Side-chain swaps in a minibinder against a RusA family endonuclease

The target is a RusA family crossover junction endodeoxyribonuclease from Candidatus Aminicenantes bacterium.

Target sequence: MRMIHLILPNSIRSKKNSRRLVPMPSQKQSNMMYHWKKIGWKPCYIQSRPSAAYDTWEKEARKAIMRQKPEGFKIFTQSVAIKVLAYYKGARPDLSGVMESVGDCLEKFVYFDDRQIEKWDGDSRVIHDLTNPRTEIWVDTYNQR

Starting binder sequence: MSREEQIQIFKKALATYQKMLASLQSDLKNGTSADVVKDKMSVKMLKEGIVAIKKKLAELYAQ

In silico complex, binder last:
């Protein structure tokens, strides 16, 4: 059996529901850049980025994943099935947002590409827990029927 | 999977591993690691992974 069980610290944070819009500097031709500096503005484009809360959660979660990997663990190269129980403290997260955050967080550390996810276990859910917010995840090979 | 798709996948993996390596190395240097022994092992594993990814990318670029 190749199942791995992971416990990620803290309340899970949504990647999409907390996105912020960030102006990013545009690299333009130097003659156009000179003109824009004279009139006091710069060209930019708007980039949607995950929230700082998500970035902080992801970083700590990935450290925890690395610490919890069994000796000799090999990243899954075949299809996987995932079960998730998200124990939240604050605002209730959407289960779909939980799945996105978990899928992105595990990518490159537990499986190589999120296309490997064939099934989310039907018992996956969000649970209120003021005393021990965490995310429990089980990943196993997916066997087709 | 096409050669171009594989290159993008491995480039993303490289960036992800390098970011994580830098974060763990910072924790170890600054004394903020929650588990020094395991974080040192994680650093070793990430360095080995980065070497393997760079080798794979070099092979893909040579095609």
């Amino acid at each position: 059996m190749r199942m791995i069980h992971l416990i990620l610290p803290n309340s899970i944070r949504s990647k999409k529901n907390s996105r912020r819009l960030v102006p990013m500097p545009s690299q333009k031709q130097s003659n156009m850049m000179y003109h824009w500096k004279k009139i006091g503005w710069k060209p930019c484009y708007i980039q949607s980025r995950p929230s700082a809360a998500y970035d902080t959660w992801e970083k700590e979660a990935r450290k925890a994943i690395m610490r919890q990997k069994p000796e000799g663990f090999k990243i899954f190269t075949q299809s996987v099935a995932i079960k998730v129980l998200a124990y939240y403290k604050g605002a209730r997260p959407d289960l779909s947002g939980v799945m996105e955050s978990v899928g992105d967080c595990l990518e490159k550390f537990v499986y190589f590409d999120d296309r490997q996810i064939e099934k989310w276990d039907g018992d996956s859910r969000v649970i209120h827990d003021l005393t021990n917010p965490r995310t429990e995840i089980w990943v196993d090979t997916y066997n087709q029927r | 999977m096409s050669r171009e798709e594989q290159i993008q996948i491995f480039k993303k993996a490289l960036a992800t591993y390098q970011k994580m390596l830098a974060s763990l190395q910072s924790d170890l240097k600054n004394g903020t690691s929650a588990d020094v022994v395991k974080d040192k092992m994680s650093v070793k594993m990430l360095k080995e992974g980065i070497v393997a990814i760079k080798k794979k990318l070099a092979e893909l670029y040579a095609q």

All structures and binding effects described here are computed, and none has been tested by experiment.

Problem 1. The starting binder is the current lead. Its Ala13 rests against target Lys108 and its Lys38 against target Arg67, while its Ser23 grazes target Lys59 and Lys63 and its Leu14 has no steady partner. What follows from p.Ala13Ile, p.Leu14Ala, p.Ser23Asp and p.Lys38Gln?

Solution. Predicted affinity decreases sharply, and the swaps are dropped. The variant cannot be placed reliably on the target, so no contacts show which swap is responsible.

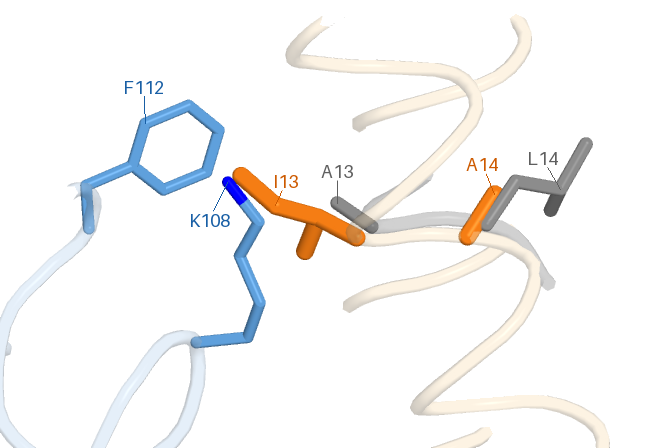
Binder swaps p.Ala13Ile and p.Leu14Ala are overlaid on the earlier pose near target Lys108 and Phe112, with old side chains gray, new ones orange and target residues blue. Throughout, dashed lines are the polar contacts of just the one model drawn; a bond that most other predictions lack is treated as absent in the text.

Problem 2. Met20, in the binder's first helix, lies against target Arg62, Lys63 and Phe109. Lys44, in its second helix, makes no lasting contact. How does a trial of p.Met20Phe and p.Lys44Arg fare?

Solution. It comes out far behind in the prediction, and the current lead stands. No dependable binding position emerges. A rigid ring may adapt less easily than methionine in this version of the interface, but its effect cannot be separated from that of the arginine.

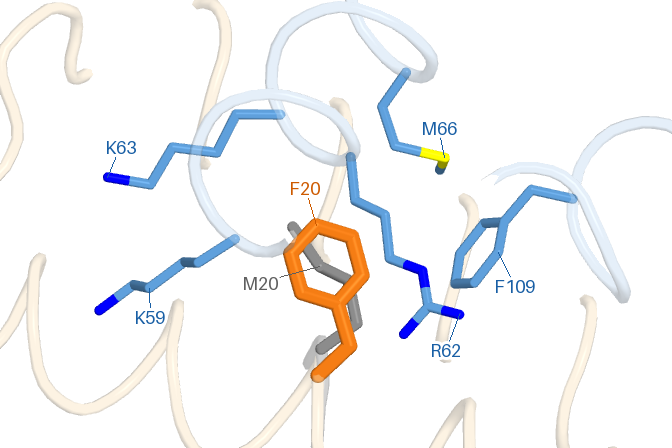
Binder swap p.Met20Phe is shown with target Lys59, Arg62, Lys63, Met66 and Phe109.

Problem 3. Binder Ala34 sits in the loop between the helices and only brushes target Arg67. What if p.Ala34Ile accompanies p.Met20Phe, which again replaces the methionine beside target Arg62, Lys63 and Phe109?

Solution. This pair is also far inferior by the score and is discarded, its placement uncertain. The shared phenylalanine suggests that the ring is poorly tolerated in the starting background, although neither trial tests it alone.

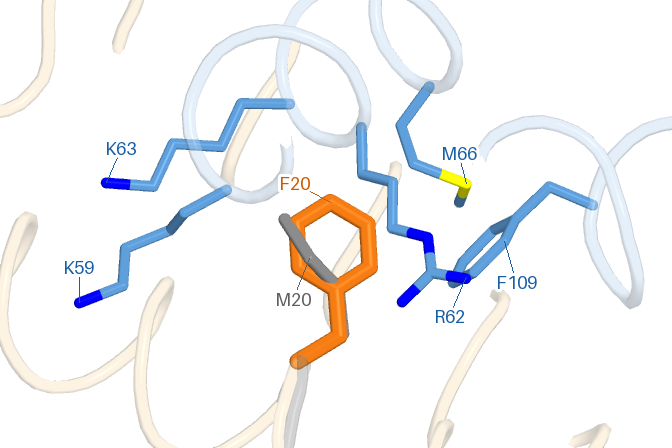
Binder swap p.Met20Phe is overlaid on the earlier pose near target Arg62, Lys63 and Phe109.

Problem 4. Binder Ser42, in the second helix, touches target Met66, near the patch covered by binder Met20. What do p.Met20Trp and p.Ser42Asn do?

Solution. They are predicted to weaken binding greatly, and neither is kept. The model finds no convincing arrangement of the two proteins. Both side chains grow, so crowding along the target helix is a possible cause.

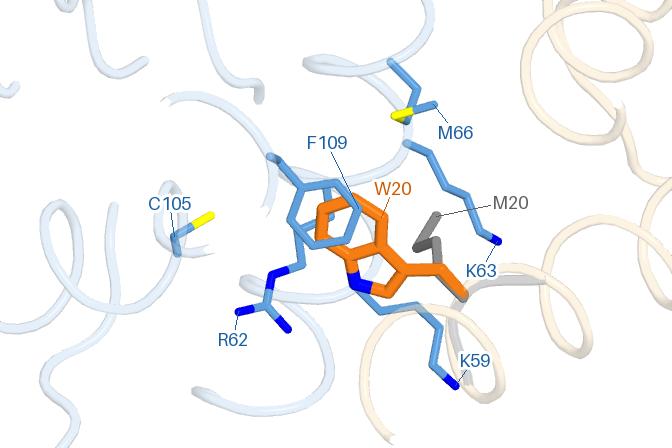
Binder swap p.Met20Trp is overlaid on the earlier pose near target Arg62, Lys63, Met66 and Phe109.

Problem 5. Binder Tyr17 hydrogen-bonds to the backbone of target Lys108 and leans on that residue and Phe109. Binder Ala13 touches the same lysine. What is the effect of p.Ala13Glu with p.Tyr17Val?

Solution. The modelled interface deteriorates severely, leaving the current lead in place. Although the new contacts are unresolved, valine has neither tyrosine's reach nor its hydroxyl. That loss plausibly outweighs any attraction between the glutamate and the target lysine.

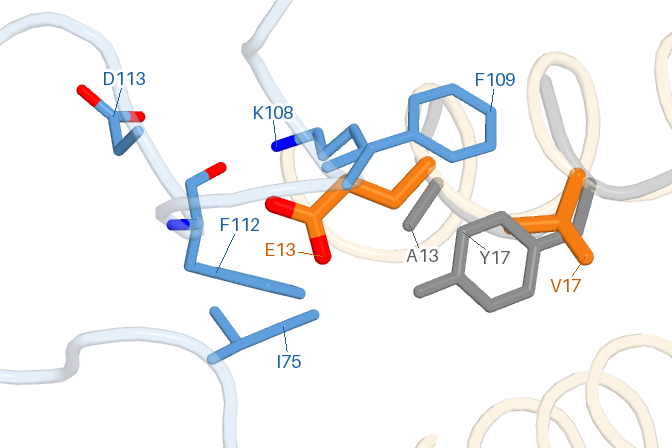
Binder swaps p.Ala13Glu and p.Tyr17Val are overlaid on the earlier pose near target Lys108, Phe109 and Phe112.

Problem 6. In the binder's second helix, Lys38 lies along target Arg67, and binder Asp39 forms a salt bridge with that arginine. How do p.Lys38Arg and p.Asp39Lys compare?

Solution. The variant falls far behind in the prediction and is set aside, with no trustworthy complex to inspect. Repulsion is a reasonable inference, since the target arginine would lose its acidic partner and face two positive side chains.

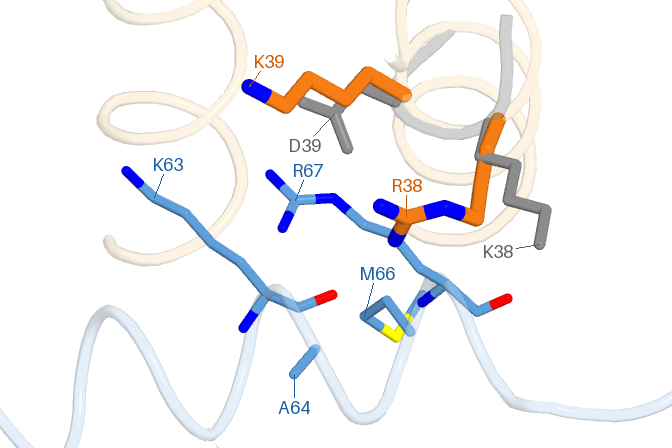
Binder swaps p.Lys38Arg and p.Asp39Lys are overlaid on the earlier pose near target Lys63, Met66 and Arg67.

Problem 7. Binder Phe10, in the first helix, meets Phe112 in a target loop, while binder Asp39 pairs with target Arg67. What happens with p.Phe10Leu and p.Asp39Glu?

Solution. Predicted affinity decreases steeply, so both swaps are left behind. The binding geometry becomes uncertain even though hydrophobicity and charge are preserved. Aromatic shape at one site, or the length of the acid at the other, may matter.

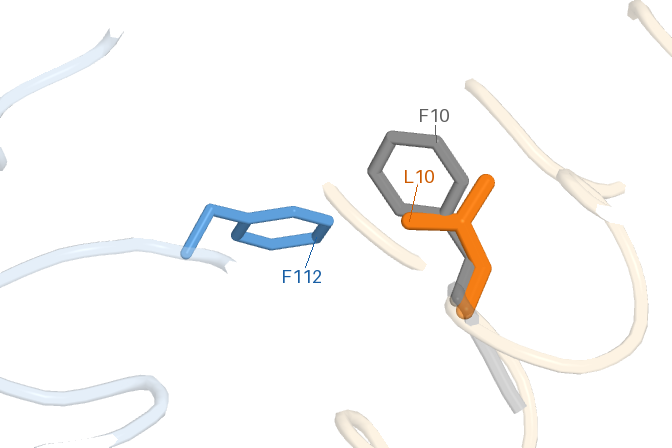
Binder swap p.Phe10Leu is overlaid on the earlier pose beside target Phe112.

Problem 8. Along the binder's first helix, Ala13 contacts target Lys108, and binder Leu24 contacts target Lys63. Where do p.Ala13Tyr and p.Leu24Arg leave the design?

Solution. It is far inferior by the score, and the current lead is unchanged. Without a reliable model of the complex, the reasons are tentative: tyrosine may be too large for its site, and arginine brings positive charge toward a target lysine.

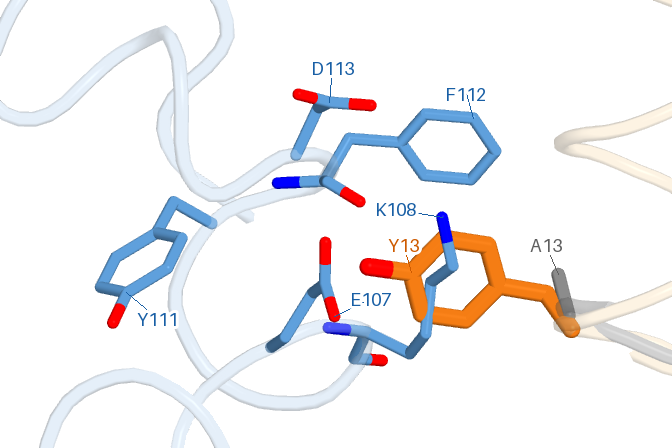
Binder swap p.Ala13Tyr is overlaid on the earlier pose near target Glu107, Lys108 and Phe112.

Problem 9. Binder Met20 covers target Arg62, Lys63 and Phe109, and binder Met45 reaches from the second helix to target Met66. What comes of p.Met20Gln and p.Met45Trp?

Solution. The pair is predicted to weaken binding substantially and is not retained. The binder has no well-defined position. Glutamine may be too polar to replace methionine's packing, or tryptophan too bulky beside the target methionine.

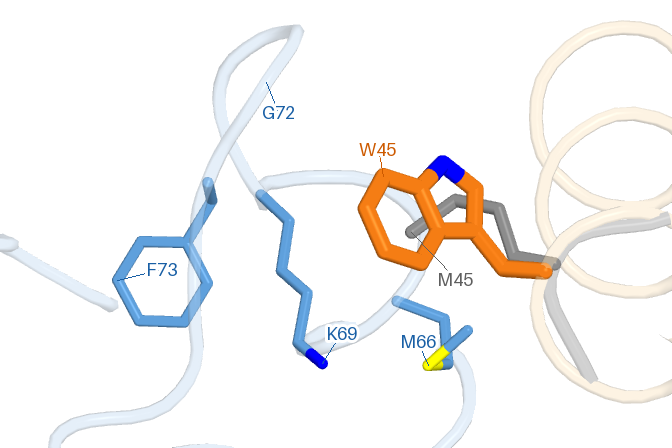
Binder swap p.Met45Trp is overlaid on the earlier pose near target Met66, Lys69 and Phe73.

Problem 10. Binder Leu24 rests on target Lys63, and binder Ala34 skims target Arg67 from the loop. How does the design respond to p.Leu24Phe and p.Ala34Ile?

Solution. The modelled interface improves, and this variant becomes the current lead. Binder Phe24 touches target Met66 as well as Lys63, and binder Ile34 settles against target Arg67. Elsewhere, binder Met45 gains contact with target Lys69, while binder Lys12 loses its salt bridge to target Glu107. Lysine and arginine have long hydrocarbon stems, which the larger nonpolar side chains probably cover better. The credit belongs to the pair.

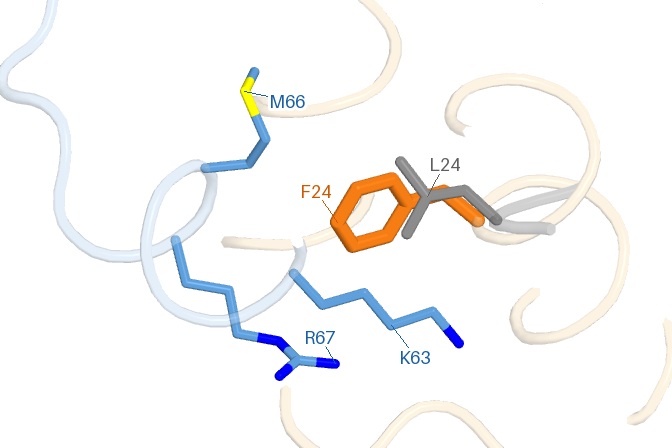
Binder swap p.Leu24Phe is shown with target Lys63, Met66 and Arg67.

Problem 11. In the current lead, binder Ala13 touches target Lys108, and binder Met41, in the second helix, lies against Glu71 in a target loop. What results from p.Ala13Ile and p.Met41Arg?

Solution. Predicted affinity increases, and both swaps are carried forward. Binder Ile13 spans target Lys108 and Phe112, binder Arg41 hydrogen-bonds to the backbone of target Arg67 and Lys69, and binder Thr16 picks up target Lys108. Backbone carbonyls are often free where a helix ends, which may explain why a long hydrogen-bond donor suits position 41. Ile13 also appears in the first trial, so that loss probably reflects its companions or the background.

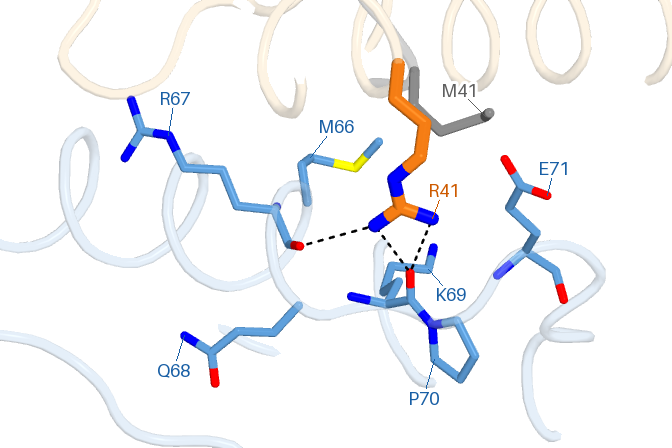
Binder swap p.Met41Arg is shown with target Arg67, Lys69 and Glu71.

Problem 12. Binder Asp27, in the first helix, forms a salt bridge with target Lys63. Binder Leu46, in the second, presses on target Met66. What do p.Asp27His and p.Leu46Met bring?

Solution. The variant comes out far behind in the prediction, cannot be positioned with confidence and is dropped. Histidine is mostly uncharged at neutral pH and would probably give up the salt bridge, though the more flexible methionine may also contribute.

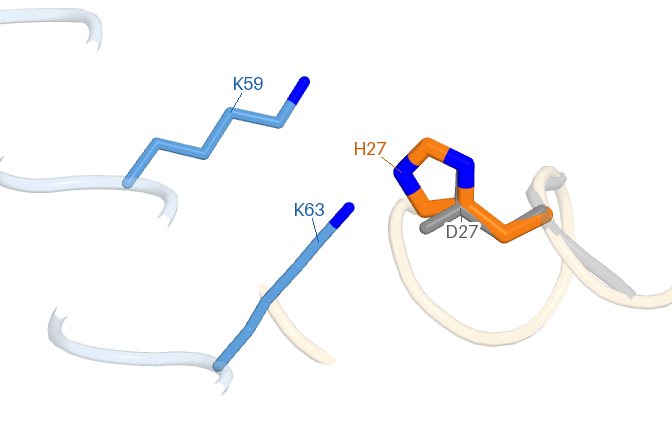
Binder swap p.Asp27His is overlaid on the earlier pose near target Lys59 and Lys63.

Problem 13. Binder Met20 still contacts target Arg62, Lys63 and Phe109, and binder Ser23 now hydrogen-bonds to target Lys63. Binder Arg41 engages the backbone of target Arg67 and Lys69, while binder Lys44 has no regular partner. What is the outcome of p.Met20Phe, p.Ser23Ile, p.Arg41Lys and p.Lys44Arg?

Solution. The combination is superior by the score and becomes the current lead. Binder Phe20 keeps the methionine's partners and adds target Lys59, while binder Ile23 lies against target Lys59 and Lys63. Binder Lys41 hydrogen-bonds to the backbone of target Met66, Arg67 and Lys69 and touches Glu71, which forms a salt bridge with binder Arg44. Binder Met45 gains target Pro70, and binder Tyr17 loses target Phe109.

Phe20 and Arg44 are the very pair that fares badly in the second trial, so their effect depends on context. Perhaps binder Ile23 and Phe24 now support the ring, or the hydrogen bonds from position 41 steady the complex.

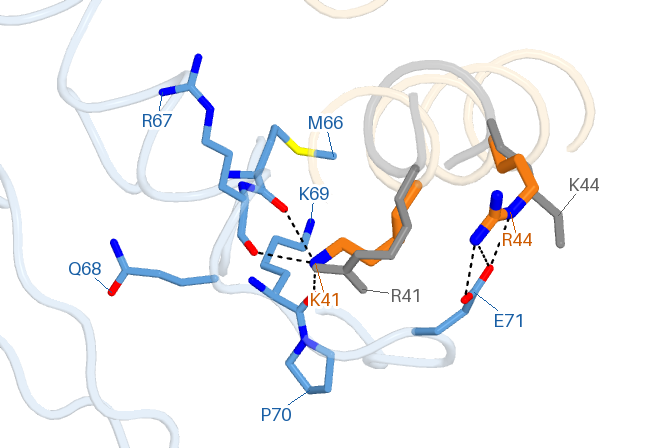
Binder swaps p.Arg41Lys and p.Lys44Arg are shown with target Met66, Arg67, Lys69 and Glu71.

Problem 14. Binder Thr16, in the first helix, sits against target Lys108 and Phe109, and binder Asp27 pairs with target Lys63. How do p.Thr16Leu and p.Asp27Glu perform?

Solution. Predicted affinity decreases, and the current lead stays. Both new residues keep the same partners, but contacts disappear elsewhere. Binder Tyr17 and Lys41 lose their hydrogen bonds to the backbone of target Lys108 and Met66, respectively, and binder Met45 leaves target Pro70. The longer side chains may nudge the whole binder out of position.

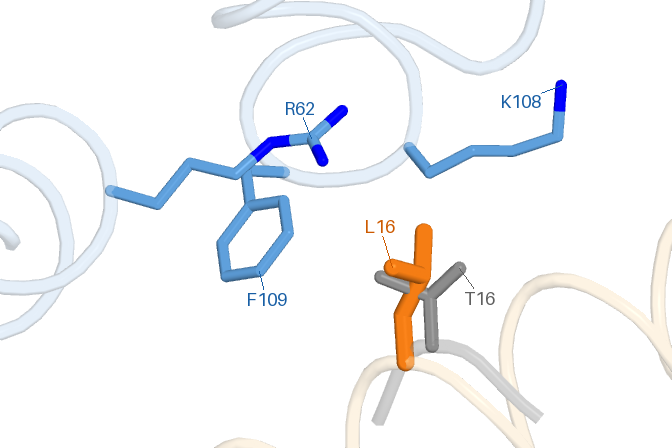
Binder swap p.Thr16Leu is shown with target Arg62, Lys108 and Phe109.

Problem 15. Binder Ile13 touches target Lys108 and Phe112, binder Ile23 and Phe24 together cover target Lys59, Lys63 and Met66, and binder Asp39 pairs with target Arg67. What follows from p.Ile13Ser, p.Ile23Trp, p.Phe24Met and p.Asp39Pro?

Solution. The modelled interface deteriorates drastically, with no clear binding position, and none of the swaps is kept. Proline removes the charge and may distort the second helix, while serine offers little nonpolar surface. Either could contribute, as could the other swaps.

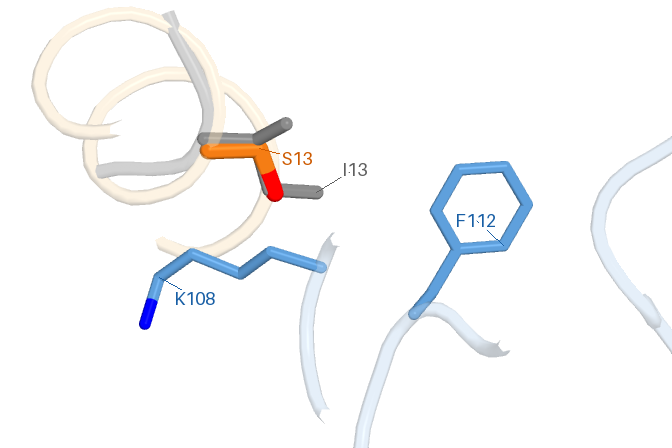
Binder swap p.Ile13Ser is overlaid on the earlier pose near target Lys108 and Phe112.

Problem 16. Binder Ser42 touches target Met66 and hydrogen-bonds to its backbone, while binder Ile13 rests on target Lys108 and Phe112. What happens with p.Ile13Phe and p.Ser42Tyr?

Solution. These swaps are predicted to weaken binding greatly and are discarded. The complex is too uncertain to show contacts, but aromatic rings may overfill one or both of these closely packed sites.

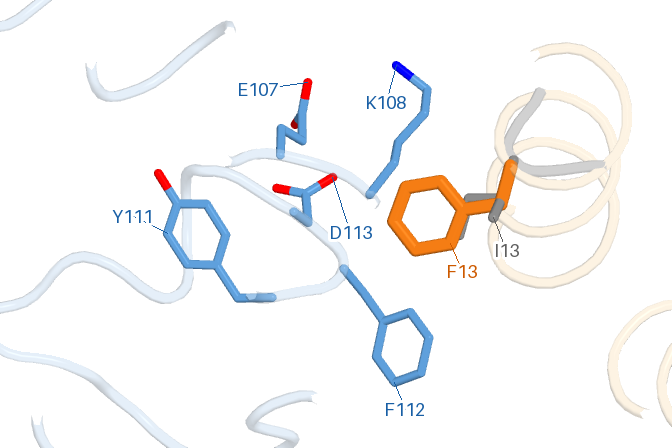
Binder swap p.Ile13Phe is overlaid on the earlier pose near target Glu107, Lys108 and Phe112.

The best design overall comes from trial 13. It carries p.Ala13Ile, p.Met20Phe, p.Ser23Ile, p.Leu24Phe, p.Ala34Ile, p.Met41Lys and p.Lys44Arg, has a confidently modelled interface and comes out far ahead of the start in the prediction.

Final binder sequence: MSREEQIQIFKKILATYQKFLAIFQSDLKNGTSIDVVKDKKSVRMLKEGIVAIKKKLAELYAQ

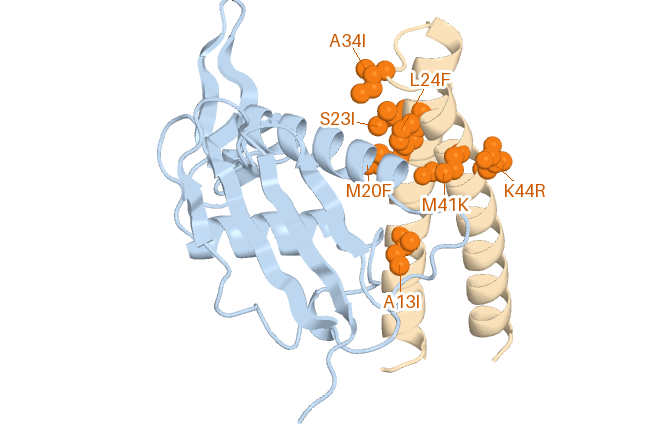
The final complex shows the target in pale blue and the binder in pale orange, with side chains that differ from the start as orange spheres.

Against this target, the predictions favor a largely nonpolar face on the binder's first helix. Binder Phe10 and Ile13 cover target Phe112, binder Thr16 and Tyr17 meet target Lys108, and binder Phe20, Ile23 and Phe24 cover the target helix from Lys59 to Met66. Binder Ile34, Met45 and Leu46 extend the packing into the following target loop. Polar contacts complete the fit: binder Asp27, Asp39 and Arg44 pair with target Lys63, Arg67 and Glu71, respectively, while binder Tyr17, Lys41 and Ser42 hydrogen-bond to target backbone.

Because the swaps come in groups, the cautions are inferences. The predictions disfavor binders with aromatic or polar residues at position 13, larger residues at 42, or replacements for Tyr17, Asp27 or Asp39, even glutamate for aspartate. They favor Phe20 only in a design that also has the added nonpolar packing and a hydrogen-bond donor at position 41.